# Substitutions in a minibinder against an ImmA/IrrE family metallo-endopeptidase

The target was an ImmA/IrrE family metallo-endopeptidase from Propionibacteriaceae. Its binding site comprised an exposed strand edge, a neighboring hydrophobic surface, and surrounding loops and helices rich in acidic residues. The 63-residue binder paired one of its strands with that edge and rested two helices alongside. Structures and binding changes alike were computed predictions for each variant, not measurements.

Target sequence: MYHPWRRFRGLARWTLTQTTLPGDLAGLTIWPAGVVALDCRLSQVERRCTICHELVHIERGPVPDDDRLAAREESTVEREVARRLIELQPLGEALAWSRHISEAADALWVTEDVLRVRLEHLQPSERIYLSDRLAFREQCEEIT

Starting binder: MTKEEREIVAFVYRLISELARQGEISEDERRELQRQVLRGEFLFSVRRKSGRTLYFGYKNRNQ

Folding the sequences together gives this model.
């Protein structure tokens, strides 16, 4: 299992702290200080996803000053987070077990939003893998 | 800036003071960071619990 907080602790110049954030904020990154603040009310799953999201931002550098480019960058970060947290084989196992997004997300230890992003951005080879995996599972269920 | 953005900026300002009080950043860092916050320079990003909405770009807003 991918553990983003363990990779975060390996970053020599970054501090992770928890506090009550205003409104509905999950995370806040202060780039010049090398500080990430997480909302202390996050669930374990939400914290795992949020830490990974901020880690990807840190690795990619500050977002562009342009709103349109910043939105594209955020989308790229979200796709990378989903790919890191959800590997193809575990994805196939979770979907074979349950087609309900909430149950599959629980089995993968991600939020539903992260799972949706993963599913919305499957590569062609991944679509083939999942199609074969799910067709094989259905075939086995029919025999039993 | 929108009202929500001003509230977040104010929160960041106070958080920097608290980090300095806790010893997480130096007094020199506190002064420089708070100066940057007041000038609207790019220095932080945020993520919402509600999903993938990109909220920051705050340095565009000081123009």
């Amino acid at each position: 299992m991918y553990h983003p907080w363990r990779r975060f602790r390996g970053l020599a110049r970054w501090t992770l702290t928890q506090t009550t954030l205003p409104g509905d904020l999950a995370g806040l990154t202060i780039w010049p200080a090398g500080v990430v603040a997480l909302d202390c009310r996050l669930s374990q799953v939400e914290r795992r996803c949020t830490i990974c999201h901020e880690l990807v931002h840190i690795e990619r550098g500050p977002v562009p000053d342009d709103d349109r480019l910043a939105a594209r960058e955020e989308s790229t970060v979200e796709r990378e987070v989903a790919r890191r947290l959800i590997e193809l084989q575990p994805l196939g196992e979770a979907l074979a077990w349950s087609r309900h997004i909430s149950e599959a997300a629980d089995a993968l230890w991600v939020t539903e939003d992260v799972l949706r992003v993963r599913l919305e951005h499957l590569q062609p080879s991944e679509r083939i893998y999942l199609s074969d995996r799910l067709a094989f599972r259905e075939q086995c269920e029919e025999i039993t | 800036m929108t009202k929500e953005e001003r509230e977040i900026v104010a929160f960041v300002y106070r958080l920097i003071s608290e980090l300095a009080r806790q010893g997480e950043i130096s007094e020199d860092e506190r002064r420089e960071l708070q100066r940057q916050v007041l000038r609207g320079e790019f220095l932080f990003s945020v993520r919402r619990k509600s999903g993938r909405t990109l909220y920051f770009g705050y340095k565009n807003r000081n123009q």

Each trial made one substitution in the parent, the best design up to that point.

## Trial 1: L33G

L33, in the binder's second helix, lay against target P32 and A33. Its replacement with glycine was predicted to be tolerated, and the parent was kept. G33 only grazed P32, but binder V12 and I16 gained contact with target I30, and binder L19 with target T17, perhaps offsetting the loss.

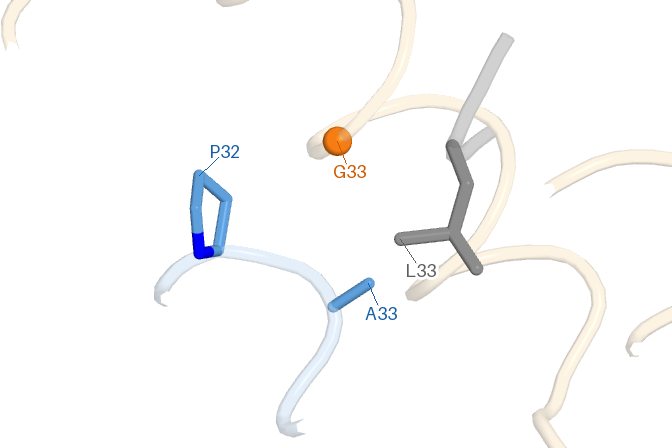
L33G beside target P32 and A33, with the old side chain in gray, the new residue in orange and target residues in blue. In every panel, a dashed line is a polar contact in that particular model; only those that persist from model to model count as bonds in the text.

## Trial 2: F11Y

Tyrosine replaced F11, a first-helix residue that touched target L21, P22 and L28. Predicted binding was essentially unchanged, so F11 stayed. Y11 kept all three contacts, suggesting room for the hydroxyl, and binder Y55 gained a hydrogen bond to target E74.

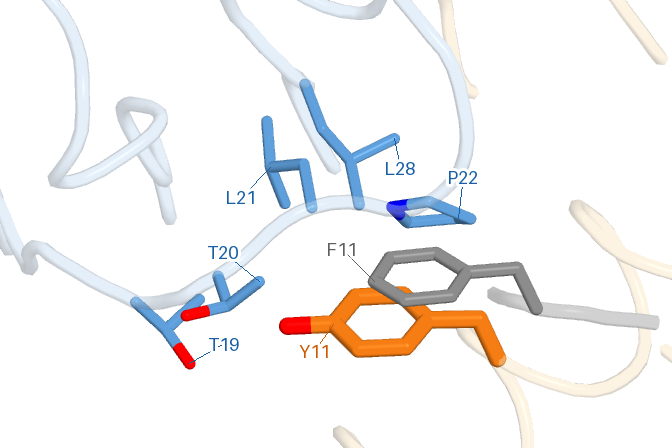
F11Y with target L21, P22 and L28.

## Trial 3: L15K

L15, also in the first helix, made only glancing contact with target L28, I30 and A37. The lysine variant was predicted to bind more weakly and was set aside. Its placement was too uncertain to assign contacts, though a charge beside this nonpolar surface would plausibly be costly to bury.

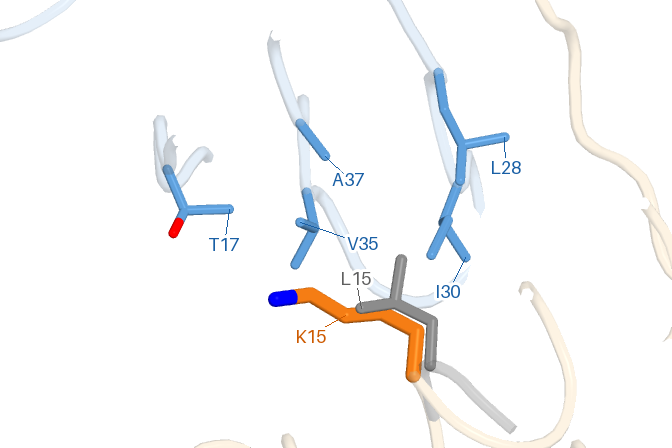
L15K with target L28, I30, V35 and A37.

## Trial 4: V46M

In the binder's first strand, V46 rested on target L25. Methionine made little difference to predicted binding and was not adopted. M46 still met L25, while binder V12 lost contact with target L28; the extra length apparently offered no advantage.

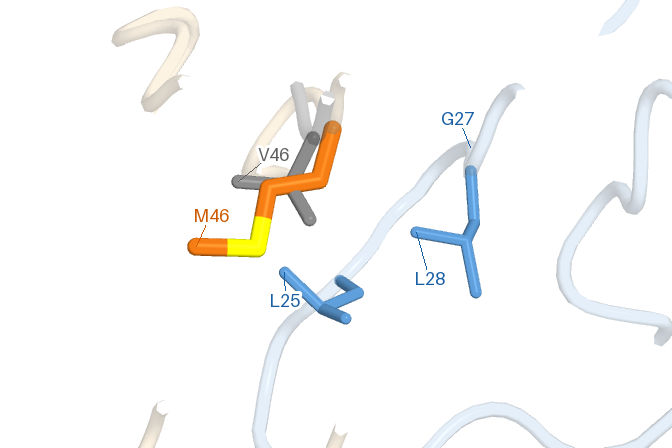
V46M near target L25, G27 and L28.

## Trial 5: N60S

N60, in the binder's C-terminal loop, had no consistent target partner. The serine variant was expected to bind about as well as the parent, which was retained. S60 found no partner either, consistent with the neutral result, although binder V46 picked up target L28.

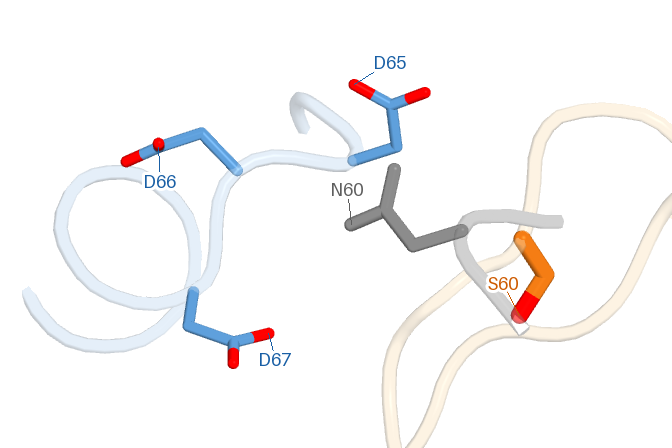
N60S near target D65, D66 and D67.

## Trial 6: V46L

Leucine took the place of binder V46 against target L25. The substitution was predicted to be tolerated, leaving the parent unchanged. L46 preserved that contact, so valine, methionine and leucine seemed to serve much alike.

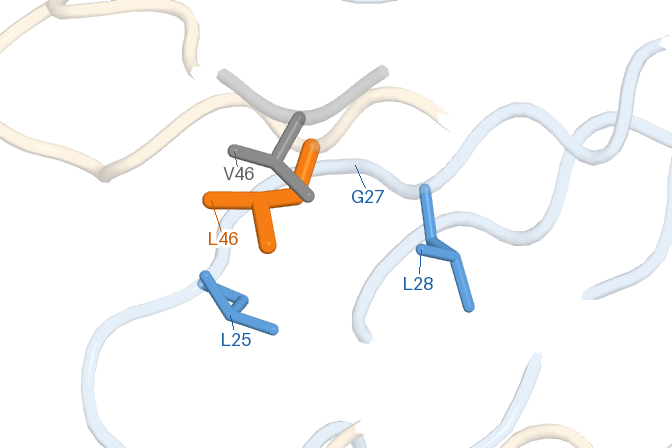
V46L near target L25, G27 and L28.

## Trial 7: S45A

S45, in the first strand, paired its backbone with target T29 and hydrogen-bonded to target W31. With alanine, predicted binding stayed level, and serine was kept. A45 maintained the pairing and exchanged the W31 hydrogen bond for nonpolar contact. Binder L43 lost its backbone bond to W31, but binder V46, T53 and Y55 gained contacts with target L28, E74 and A70, respectively, possibly compensating.

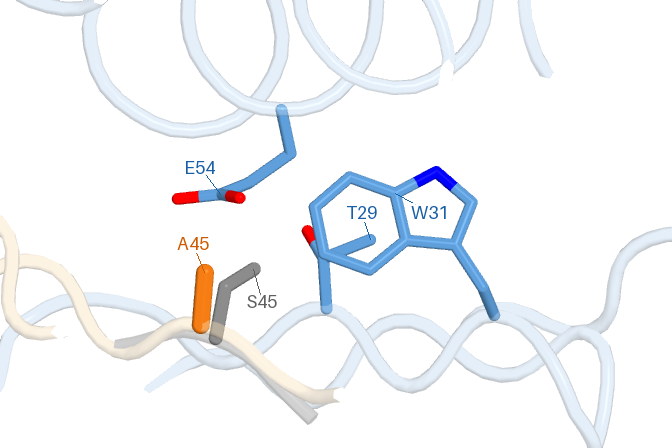
S45A with target T29, W31 and E54.

## Trial 8: R48Q

R48, at the end of the first strand, lay against target D24 and formed a salt bridge with it. Glutamine was predicted to be neutral and was not carried forward. Q48 touched D24 without the charge pairing, which suggested that the salt bridge added little.

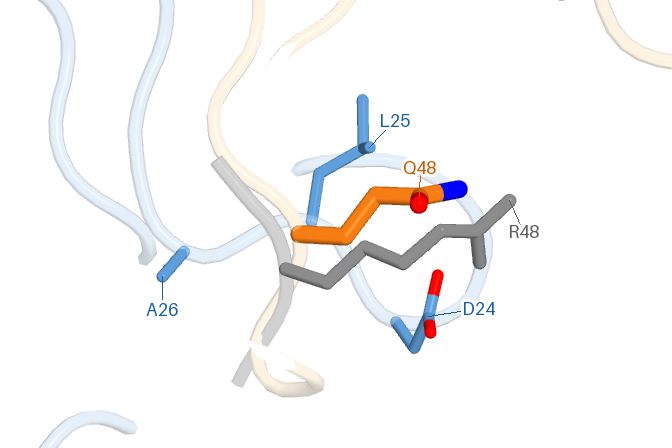
R48Q beside target D24, L25 and A26.

## Trial 9: R48F

The same arginine, salt-bridged to target D24, was changed to phenylalanine. Predicted binding was stronger, and R48F became the parent. The ring contacted both target D24 and L25. Binder V46 also reached target L28, and binder Y55 hydrogen-bonded to target E74. Covering the nonpolar L25, which neither arginine nor glutamine did, was a likely source of the gain.

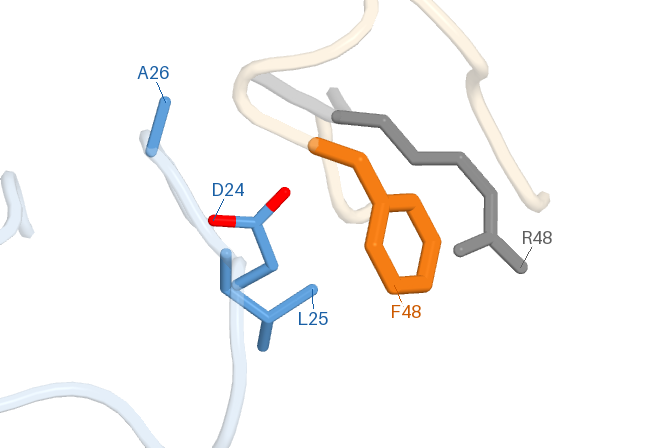
R48F beside target D24, L25 and A26.

## Trial 10: K59R

In this parent, loop residue K59 made a backbone hydrogen bond to target D65. Arginine left predicted binding about where it was, so K59 remained. R59 kept that bond and added a salt bridge to target D67, while binder L43 lost contact with target P32. Competition from water may have limited the new bridge's value.

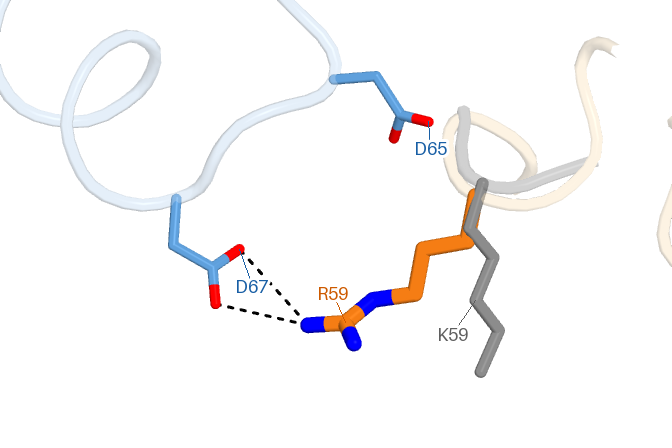
K59R with target D65 and D67.

## Trial 11: F44Y

F44, in the first strand, sat against target L28 and I30. Tyrosine was predicted to destabilize the complex and was dropped. Y44 retained L28 but lost I30, which binder L15 now touched. The hydroxyl was probably a poor match for this hydrophobic patch.

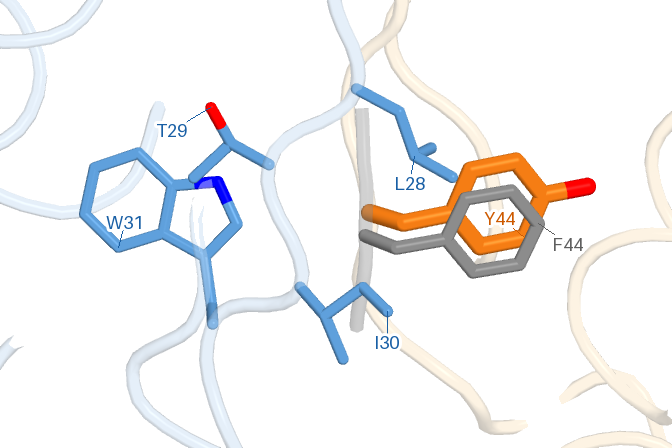
F44Y along target L28, T29, I30 and W31.

## Trial 12: F42L

F42, in the loop before the first strand, contacted target I30 and P32. The leucine variant was predicted to bind far more tightly, making F42L/R48F the parent. Binder L42 touched the same two residues, so the contacts did not explain the gain. A smaller, branched side chain may have fitted the space more easily.

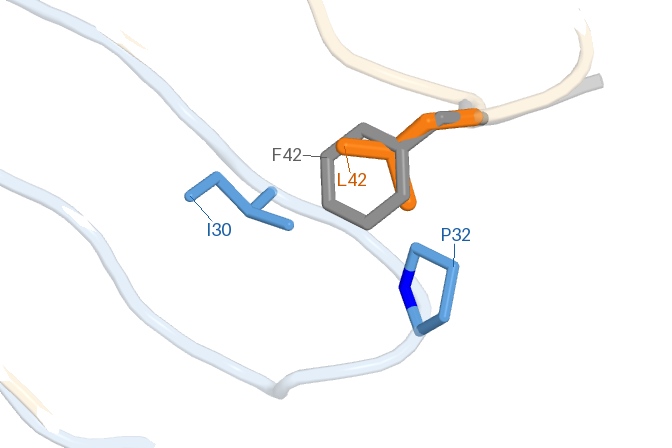
F42L against target I30 and P32.

## Trial 13: N60R

Binder N60, which by now leaned on target D65, was replaced with arginine. No appreciable change in binding was predicted, and the parent stood. R60 contacted target D65, D66 and D67, forming salt bridges with D65 and D67. The cost of ordering a flexible side chain may have cancelled the attraction.

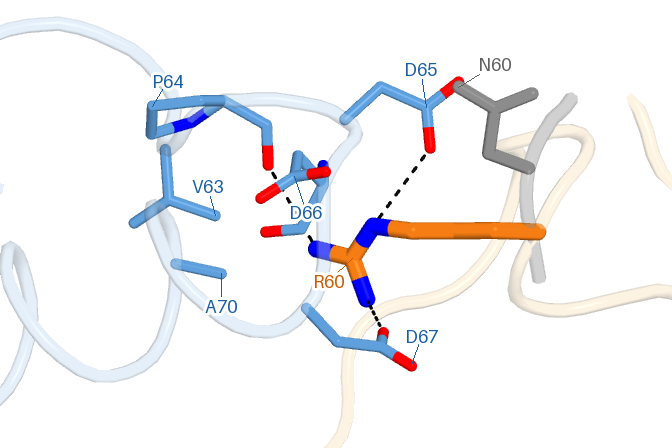
N60R beside target D65, D66 and D67.

## Trial 14: S45Q

Binder S45 still paired with the backbone of target T29, but in this parent lacked its hydrogen bond to target W31. Glutamine was predicted to be advantageous, and F42L/S45Q/R48F became the parent. Q45 kept the pairing and hydrogen-bonded to W31, while binder R47 gained a salt bridge with target E78. The longer polar side chain plausibly reached W31 more readily.

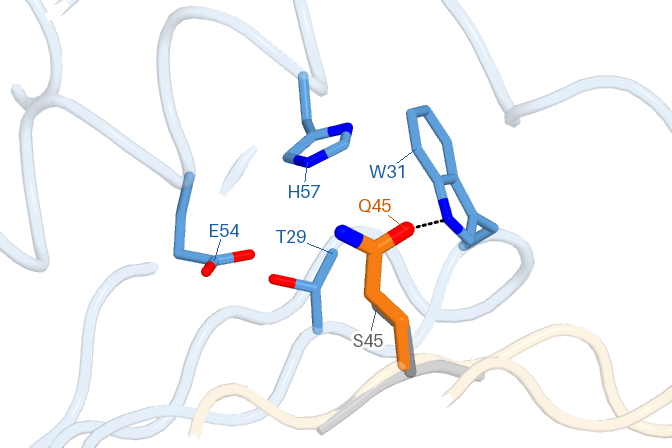
S45Q with target T29, W31, E54 and H57.

## Trial 15: R61V

R61, near the binder's C-terminus, touched target D67. The valine variant was expected to be a comparable binder and was not retained. V61 instead met target D65, D66 and A70, suggesting that the tail could trade partners at little cost.

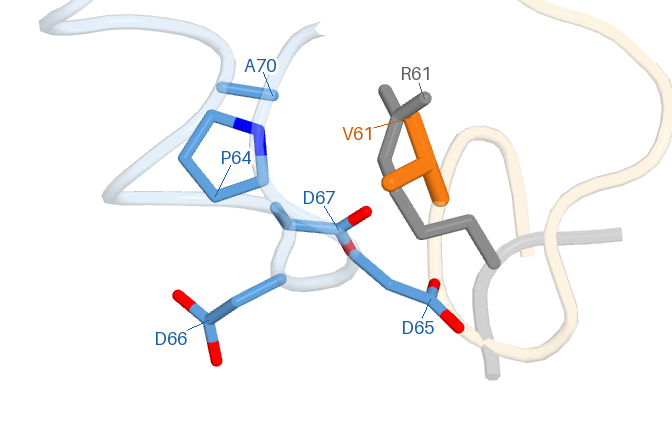
R61V near target D65, D66, D67 and A70.

## Trial 16: F48L

Leucine replaced binder F48, whose ring lay across target D24 and L25. Predicted binding held steady, and phenylalanine stayed. L48 kept only L25, and binder F44 gained contact with target L28. This supported the inference that nonpolar contact with L25 mattered more here than contact with D24.

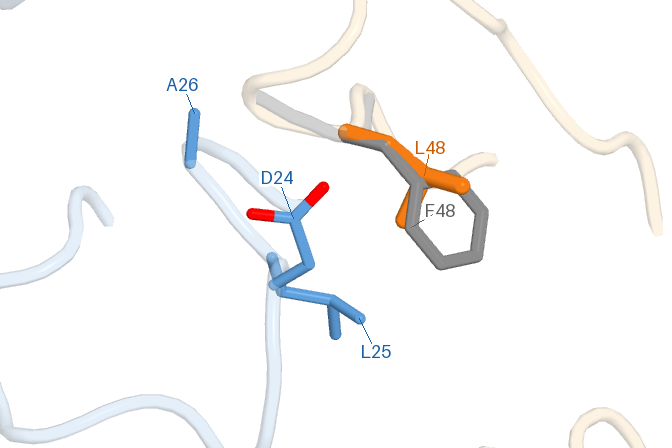
F48L beside target D24, L25 and A26.

## The final design

The best design was F42L/S45Q/R48F. It was expected to be a far stronger binder than the start, and its interface was modelled with confidence.

Final binder: MTKEEREIVAFVYRLISELARQGEISEDERRELQRQVLRGELLFQVRFKSGRTLYFGYKNRNQ

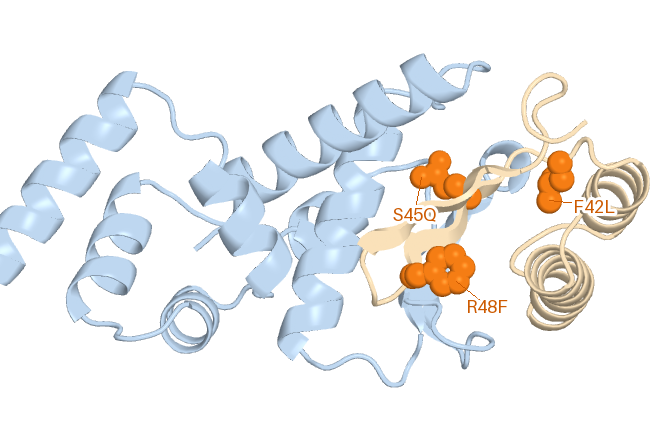
The whole final complex, with the target in pale blue, the binder in pale orange and the F42L/S45Q/R48F side chains as orange spheres.

## What this target wants from a binder

The predictions favored a binder built around backbone pairing: binder L43 with target W31, Q45 with T29, R47 with A26 and G27, and K49 with D24. Polar side chains reinforced it. Glutamine at binder position 45 reached target W31, binder R47 engaged target H53, E74 and E78, and binder K49 formed a salt bridge with target D39. Positions 43, 47 and 49 were never varied, so their importance rested on modelled contacts alone.

Beside that strand, the predictions favored well-fitted hydrophobic side chains. The largest gain came from leucine at binder position 42, against target I30 and P32. Phenylalanine suited position 44, while target L25 was well served by phenylalanine or leucine at 48 and by valine, leucine or methionine at 46. Binder I8, F11, V12 and L19 extended this nonpolar cover from the first helix.

The predictions argued against lysine at binder position 15 and tyrosine at 44, both of which brought polar groups toward target L28 and I30. Extra salt bridges from the binder's tail to target D65 and D67 were tolerated but brought no predicted gain in binding.